Mutating a nanobody against a gamma-butyrobetaine hydroxylase-like domain

The target was a gamma-butyrobetaine hydroxylase-like N-terminal domain-containing protein from Magnetococcales, possibly one domain of it: MKLDQTRFGSAHLPTEIRQISAEKVLEITWENGLKSRYSMEALRVFCPCAECRGHTPDQKKLIDGKLDVTLKMIEPVGHYAVRLGFSDDHDSGIYDWEMLFDLDENMETYWKGYEAELQQAGKRRRPSVFAIKVV

The starting binder was a nanobody of 121 residues: QVQLVETGGGLVQPGGSLRLSCTASGFTIEDSFMNWVRQAPGKGLEWLSSIWDIGGLKLYADSVKGRFTISRDNAKNTLYLQMNSLQPDDTAVYFCAKGKVQIDKPTPSYWGQGTQVTVSS

Structure prediction before any mutation:
């Protein structure tokens, strides 16, 4: 019997995805019953697309100002990934299941690194705002 | 020709349950991305749940938080929505839809005529 063609090269497969709008969270239930929760901000700032990640490690972009971002789209890509579209109109990231599992498992480390990068660059999680005159 | 026919709507009291059915013809639901959306009176369309093609990954909106369950019977080419703990703000026309929909502003290309669900004491 051949190894698992339905797994599509993934050691971890989801059975359910839930959007939790009040918390700005995406929750994934895996086939082993474990649950992973991702802030929509984290998914946005760790987007794996070529624009965000670059073609080489030194081209990786520091994404800031995404504290309030929400999801507009969750679209399947084959059976191995999802494409996520965000309220800032960014929709080019394809998140495979192994990346999502790794992101959850190591989120504390990745997030601390991201916060340090923001501080060093003088950037913020909070988006820029305009002063609005009331007439 | 793609056809989707929703049934199972009706009047229920708050806290009640209904199961909606959507019978598909002209295509195989197992091979399709399938959805439930609803439209409450005076509101736009709201995405509720999806089930993917082969593999059956299920997606749910927060508004249905554990109360609704999407399922399918591939042998009957039928999609289901089990709705429990219904409340008055669940009153809407419920539609079955084929294909990808945007979760914040669903605009389905293939959908049925809908079935009315009314939750009132």
């Amino acid at each position: 019997m051949k190894l698992d063609q339905t797994r599509f090269g993934s050691a971890h497969l989801p059975t359910e995805i839930r959007q939790i709008s009040a918390e700005k969270v995406l929750e994934i239930t895996w086939e082993n019953g474990l649950k992973s929760r991702y802030s929509m901000e984290a998914l946005r700032v760790f987007c794996p697309c070529a624009e965000c990640r670059g073609h080489t490690p030194d081209q990786k972009k520091l994404i800031d100002g995404k504290l309030d971002v929400t999801l507009k789209m969750i679209e399947p890509v084959g059976h191995y990934a999802v494409r996520l579209g965000f309220s800032d109109d960014h929709d080019s990231g394809i998140y495979d299941w192994e990346m999502l599992f790794d992101l959850d498992e190591n989120m504390e480390t990745y997030w601390k690194g991201y916060e340090a990068e923001l501080q060093q660059a003088g950037k913020r999680r909070r988006p820029s705002v305009f002063a609005i005159k009331v007439v | 020709q793609v056809q989707l026919v929703e049934t199972g709507g009706g009047l229920v009291q708050p806290g009640g349950s209904l199961r909606l059915s959507c019978t598909a013809s002209g295509f195989t639901i197992e091979d399709s991305f399938m959805n439930w959306v609803r439209q409450a009176p005076g509101k736009g369309l709201e995405w509720l749940s999806s089930i993917w093609d082969i593999g059956g990954l299920k997606l749910y909106a927060d508004s249905v938080k554990g109360r609704f369950t999407i399922s399918r019977d591939n042998a009957k080419n039928t999609l289901y929505l089990q709705m429990n703990s219904l409340q008055p703000d669940d009153t809407a026309v419920y539609f079955c839809a084929k294909g990808k929909v945007q979760i914040d502003k669903p605009t389905p290309s293939y959908w049925g005529q809908g079935t009315q669900v009314t939750v009132s004491s």

The site consisted mainly of two stretches of target strand, T15 to I20 and K72 to P76, along with V82 and the helix residue W97. Binder K58, Y60 and D62, in CDR2 and the adjoining framework, made backbone hydrogen bonds to the first stretch, while CDR3 lay against the second. Numbering is sequential along each chain and follows no antibody scheme.

All structures and binding effects here were model predictions, and experiments might show something different. Each variant was made from the best binder so far, called the reference, and compared with it.

Following I103L, the complex showed essentially unchanged predicted binding. In CDR3, the isoleucine had rested against target L71, K72 and I74. Leucine, the same size but branched one carbon farther out, traded L71 for M73 and kept the backbone hydrogen bond to K72. The starting design remained the reference.

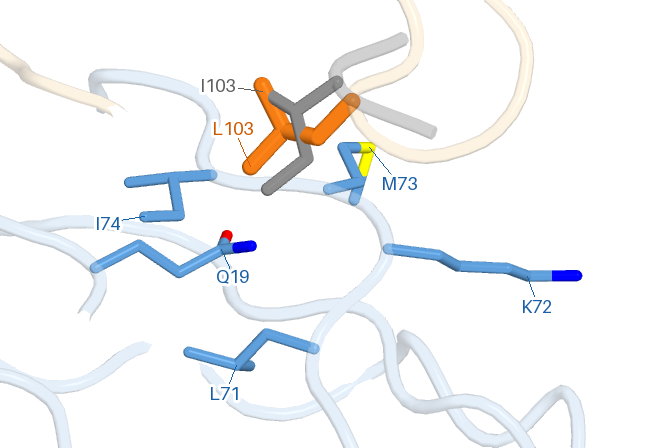
Binder I103L, with the old side chain in gray, the new one in orange, and target Q19, L71, K72, M73 and I74 in blue. Here and below, any dashes link polar atoms that lie close in one sampled model; the discussion ignores those that don't recur across predictions.

With F33T + L57I, predicted binding improved. In CDR1, the phenylalanine had leaned on target P76, which the smaller threonine only grazed. In CDR2, the leucine had spanned target P14 to I17 and W97, whereas isoleucine kept just P14 and I17. Binder W52 also gained contact with target I17. The mutated residues touched less of the target, so a better fit of their neighbors may explain the gain, but neither mutation could be credited alone. Both entered the reference.

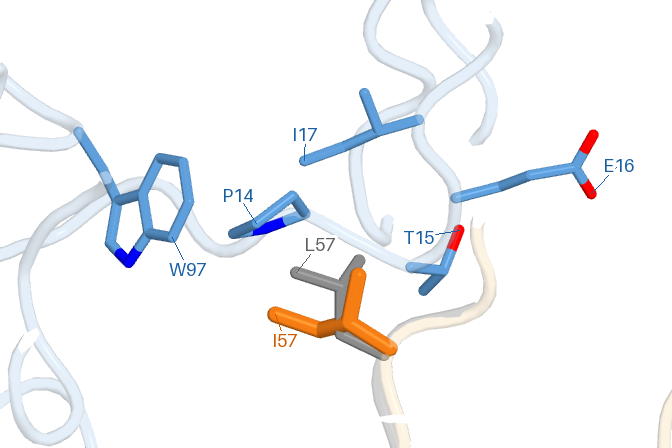
Binder L57I beside target P14, T15, E16, I17 and W97.

Given V101A, the model expected diminished binding. This CDR3 valine had made no lasting contact with the target, and alanine merely brushed target K72, M73 and I74. The contacts did not explain the loss, and valine stayed.

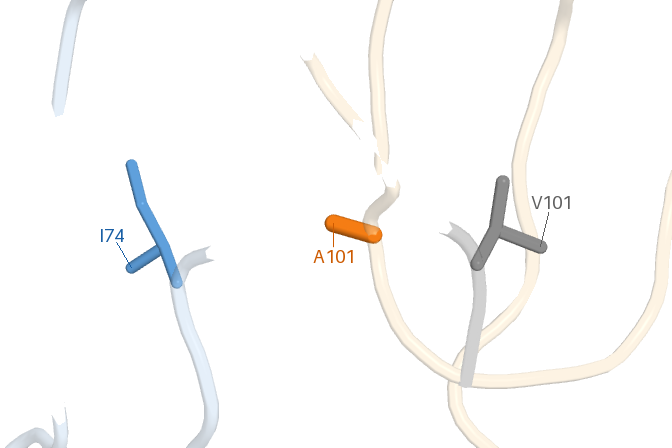
Binder V101A beside target I74.

Following I103L, now on the reference carrying F33T + L57I, the complex showed impaired predicted binding. Leucine again exchanged target L71 for M73 and preserved the hydrogen bond to K72. These contacts did not reveal why a previously neutral mutation now carried a cost. It was not kept.

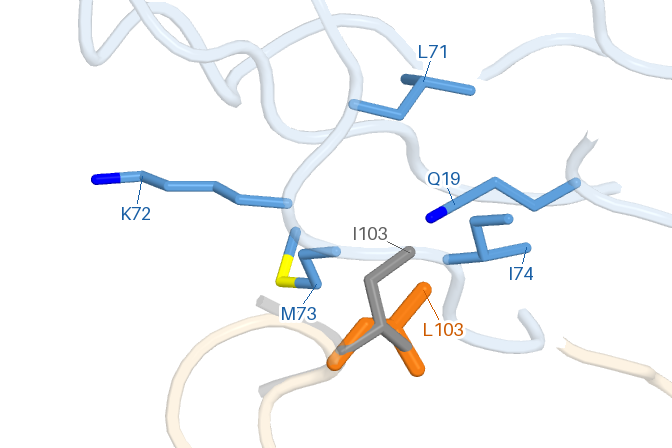
Binder I103L among target Q19, L71, K72, M73 and I74.

With L59M + I103V, modelled binding weakened. Methionine in CDR2 touched target I74 as leucine had. The shorter valine still met target K72, but lost the backbone hydrogen bond to it and the contacts with L71 and I74. Binder W52 also lost target I74, while binder I57 gained target E16. Poorer coverage of the nonpolar I74 was a plausible cause, though the two mutations could not be separated. The reference stood.

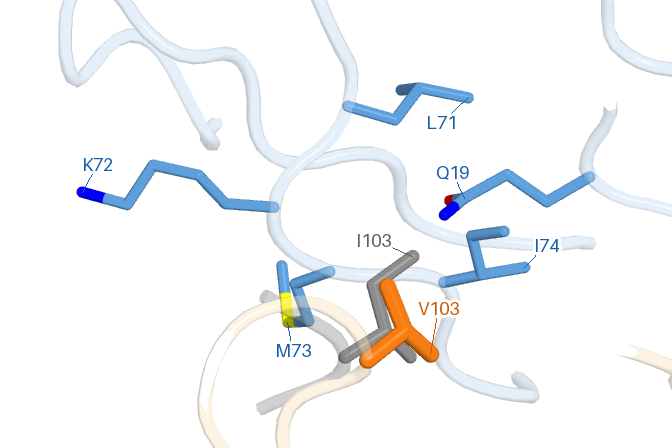
Binder I103V among target Q19, L71, K72, M73 and I74.

Given L59I + K100Y, the model expected diminished binding. Isoleucine added target I17 to the existing contact with I74. In CDR3, tyrosine lay against target M73 and E75 but, being uncharged, could not replace the lysine's salt bridge to E75. Binder D62 gained target S21 and a hydrogen bond to the target A22 backbone, and binder I103 gained target M73, while binder W52 lost target I17. The added contacts apparently did not offset the losses, and neither mutation was retained.

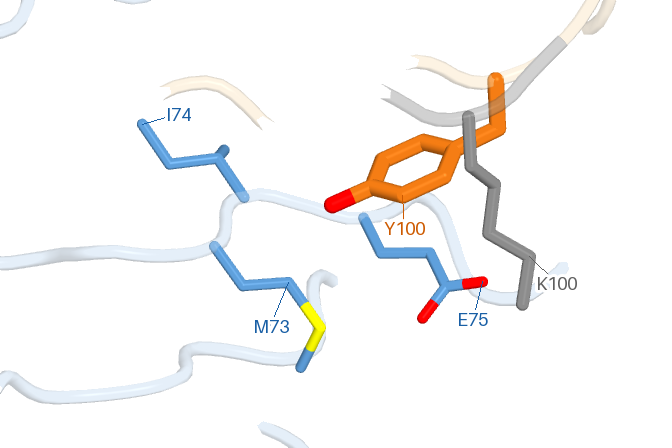
Binder K100Y beside target M73, I74 and E75.

Following D104I, the complex was predicted to bind less well. Both side chains at this CDR3 position touched target K72, but the neighboring binder I103 lost its backbone hydrogen bond to that residue. Replacing an acidic group near a lysine with a branched hydrocarbon may have shifted the loop. Aspartate stayed.

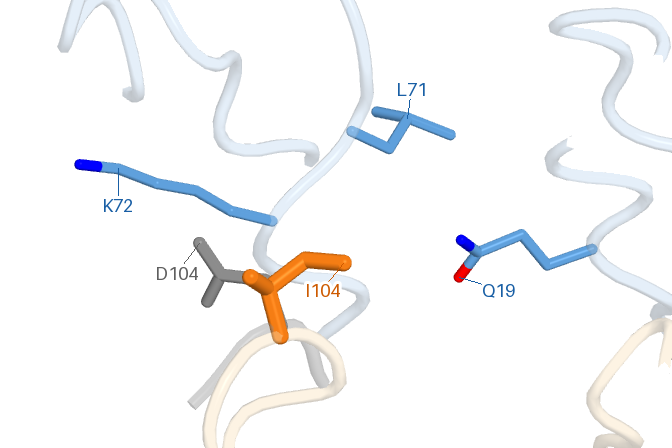
Binder D104I beside target Q19, L71 and K72.

With I57L + Q102M, predicted binding held steady. The restored leucine recovered target T15, E16 and W97. In CDR3, methionine settled against target M73, whereas glutamine had only skimmed K72. Meanwhile, binder W52 lost target I17 and binder I54 lost target G78. Gains and losses may have cancelled, and the reference did not change.

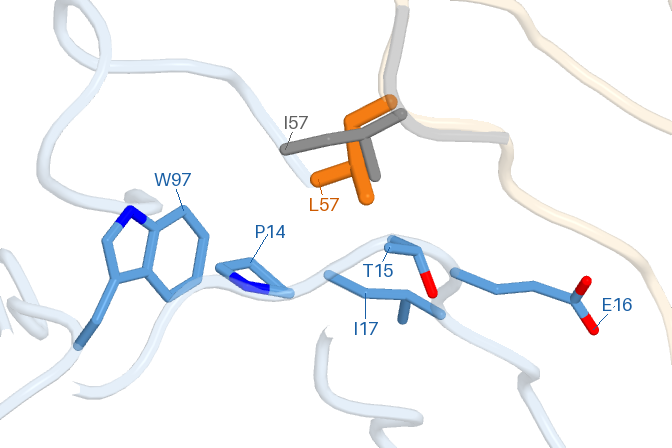
Binder I57L beside target P14, T15, E16, I17 and W97.

Given W52L + D104W, the model expected greatly diminished binding. The CDR2 tryptophan had reached across target I17, I74, E75, P76, V82 and W97, and the aspartate had touched target K72. The variant could not be placed reliably on the target, so its contacts were unknown. Removing a broad ring from a largely nonpolar patch was a likely cause, although the bulk added at binder position 104 might also have mattered. Both mutations were dropped.

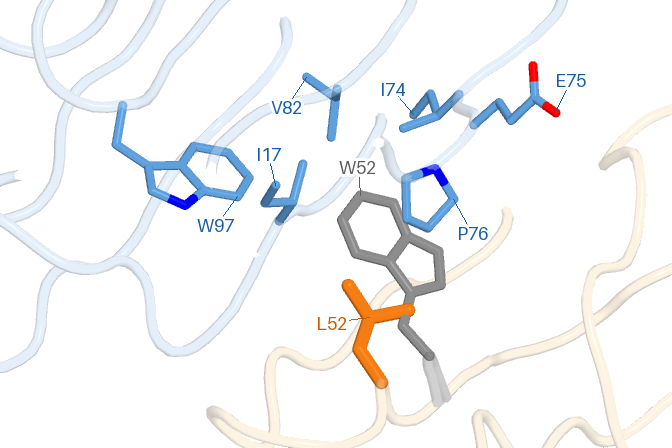
Binder W52L with target I17, I74, E75, P76, V82 and W97.

Following L59H, the complex showed severely impaired predicted binding. Histidine touched target I17 as well as the leucine's partner I74, but binder W52 lost target E75 and binder I103 lost target L71. A polar ring was probably ill suited to lie between two isoleucine side chains, which offer it no hydrogen bonds. Leucine stayed.

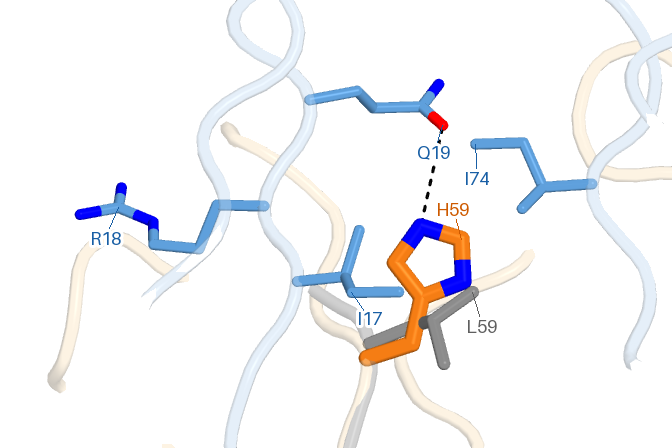
Binder L59H beside target I17, R18, Q19 and I74.

With G55Y, computed binding weakened. The CDR2 glycine had no consistent partner, whereas tyrosine reached target F8 and H79. Binder D62 gained a hydrogen bond to the backbone of target A22, and binder I54 lost target G78. Accommodating the ring may have cost more than its contacts returned in this setting, and glycine was retained.

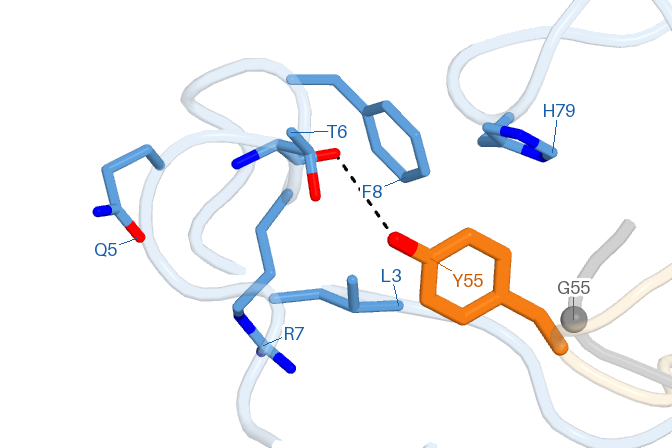
Binder G55Y with target L3, Q5, T6, R7, F8 and H79.

Given W52L + Q102T, the model expected much weaker binding. No dependable arrangement of the complex emerged. The glutamine had made only glancing contact with target K72, so suspicion again fell on the loss of the tryptophan's broad contact, though this variant did not isolate it. The reference stood.

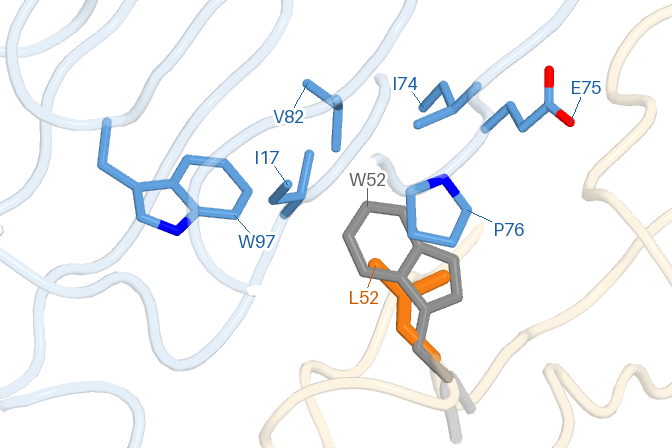
Binder W52L among target I17, I74, E75, P76, V82 and W97.

Following W52M, the complex showed greatly impaired predicted binding. The binder's placement was again too uncertain to assign contacts, and this time a single mutation was responsible. Methionine is nonpolar but slender and flexible, which suggested that the patch around target P76 and V82 needed a particular shape as well as hydrophobicity. The mutation was discarded.

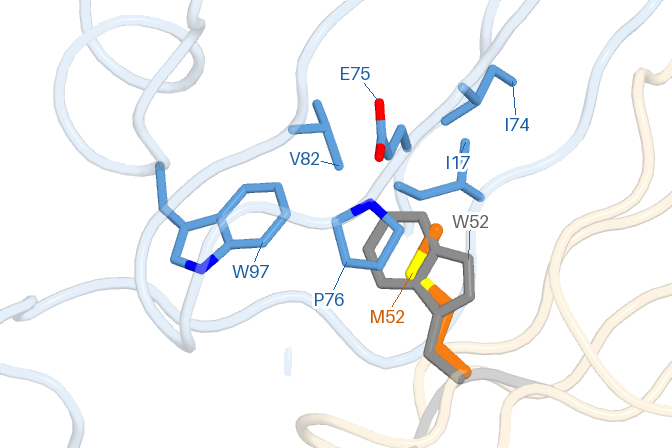
Binder W52M with target I17, I74, E75, P76, V82 and W97.

With W52F, predicted binding improved. The smaller ring kept target I74, P76 and V82 while giving up I17, E75 and W97. Binder K100 lost its salt bridge to target E75, but binder V101 now rested against target I74 and formed a backbone hydrogen bond with it. Phenylalanine seemingly preserved the flat aromatic face that leucine and methionine lacked, while leaving room for CDR3 to pair with the target strand. W52F joined the reference.

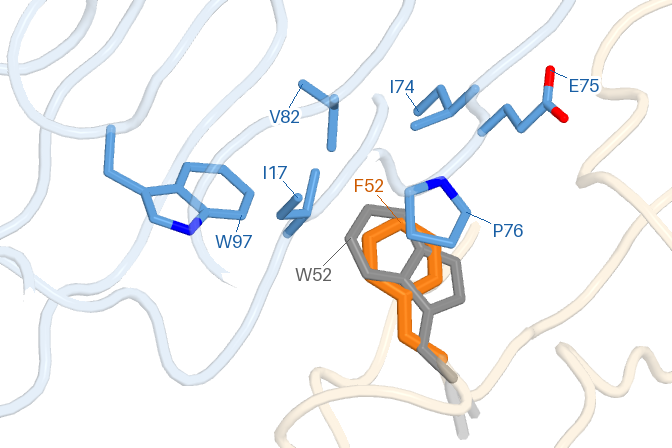
Binder W52F with target I17, I74, E75, P76, V82 and W97.

Given I103L on this new reference, the model expected improved binding. Leucine once more swapped target L71 for M73, retaining Q19, K72, I74 and the backbone hydrogen bond to K72. The same exchange had now been neutral, harmful and helpful, so it could not explain the outcome by itself. Perhaps the new pairing of binder V101 with target I74 had set the loop in a position that suited leucine. I103L was carried forward.

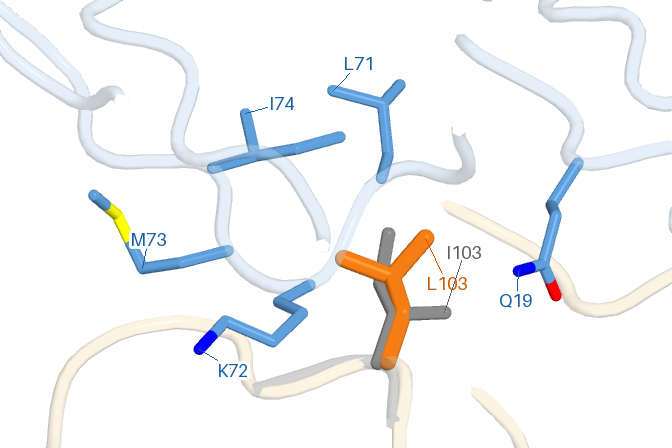
Binder I103L among target Q19, L71, K72, M73 and I74.

Following F52L, the complex showed impaired predicted binding. Leucine held target P76 but lost I74 and V82, and binder L59 also came away from target I74. New contacts from binder D53 to target P76, and from binder I54 to target P76 and W97, did not compensate. This again pointed to a need for an aromatic ring, and phenylalanine stayed.

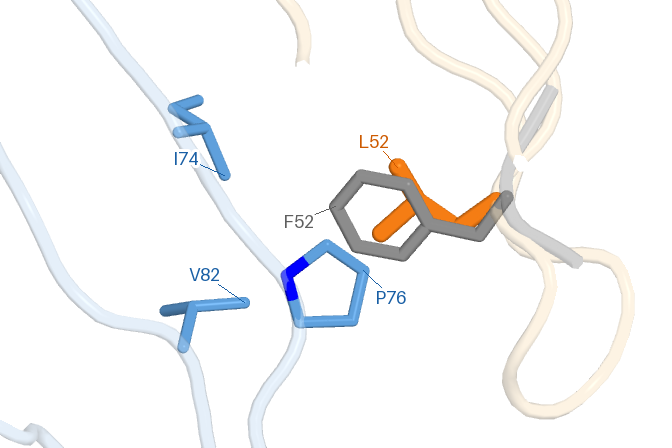
Binder F52L beside target I74, P76 and V82.

With L59M, modelled binding weakened. Methionine met target I17 and I74 just as leucine did, yet binder W47, F52 and L103 lost their contacts with target Q19, I74 and M73, respectively. The longer, unbranched side chain may have unsettled the residues around it. Leucine was retained.

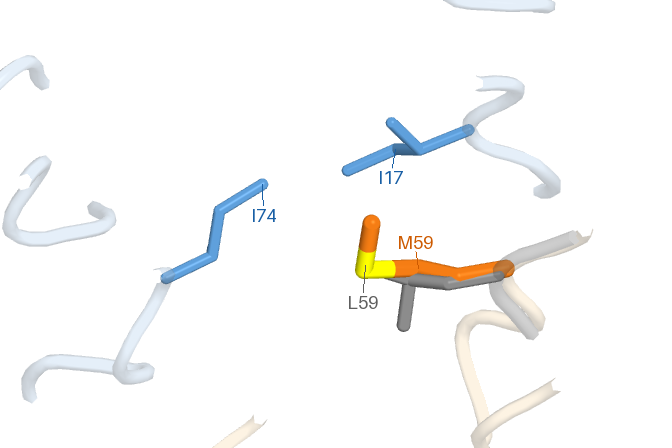
Binder L59M beside target I17 and I74.

Given G55Y on the current reference, the model expected roughly unaltered binding. Glycine had just grazed target H79, while tyrosine extended to target R7, F8 and L13. Binder F52 gained target W97 but lost I74, binder D62 lost a salt bridge to target R18, and binder D104 lost target K72. Contacts gained near the target's N-terminus seemed to be offset within the main site, and the mutation was not adopted.

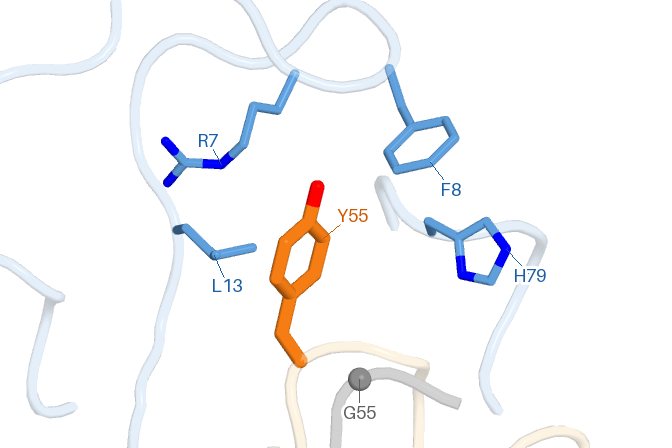
Binder G55Y with target R7, F8, L13 and H79.

The best design overall carried F33T + W52F + L57I + I103L. It was predicted to bind far better than the starting nanobody, and its interface was modelled with confidence.

Its sequence was: QVQLVETGGGLVQPGGSLRLSCTASGFTIEDSTMNWVRQAPGKGLEWLSSIFDIGGIKLYADSVKGRFTISRDNAKNTLYLQMNSLQPDDTAVYFCAKGKVQLDKPTPSYWGQGTQVTVSS

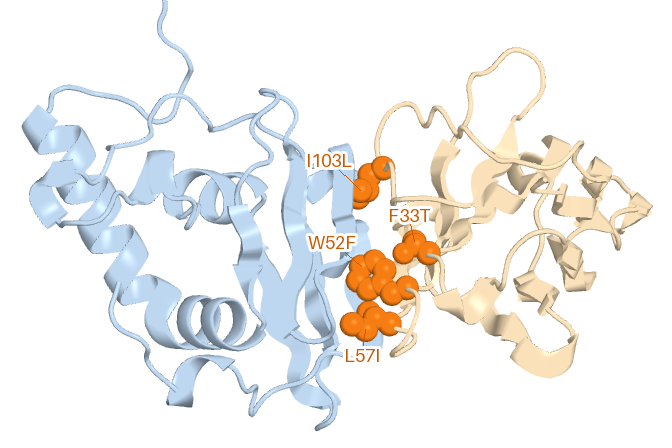
The whole final complex, with the target in pale blue, the binder in pale orange, and side chains that differ from the start as orange spheres.

Taken together, the predictions favored a binder that paired its backbone with both stretches of target strand. Binder K58, Y60 and D62 hydrogen-bonded along target T15, I17 and Q19, while binder V101 and L103 did so with target I74 and K72. Nonpolar side chains at binder positions 52, 59, 101 and 103 converged on target I74.

At binder position 52, the predictions favored an aromatic ring, phenylalanine over tryptophan, and disfavored leucine and methionine. Position 59 did best with leucine, worse with methionine and far worse with polar histidine. Position 103 suited isoleucine or leucine, with leucine ahead only once F52 was present. Valine was preferred to alanine at 101 and aspartate to isoleucine at 104, while threonine at 33 and isoleucine at 57 were supported only as a pair. Tyrosine at 55 reached more of the target without predicted benefit. The changes to avoid, by these predictions, were those that removed the ring at binder position 52, put a polar side chain between target I17 and I74, or broke the backbone hydrogen bond to target K72.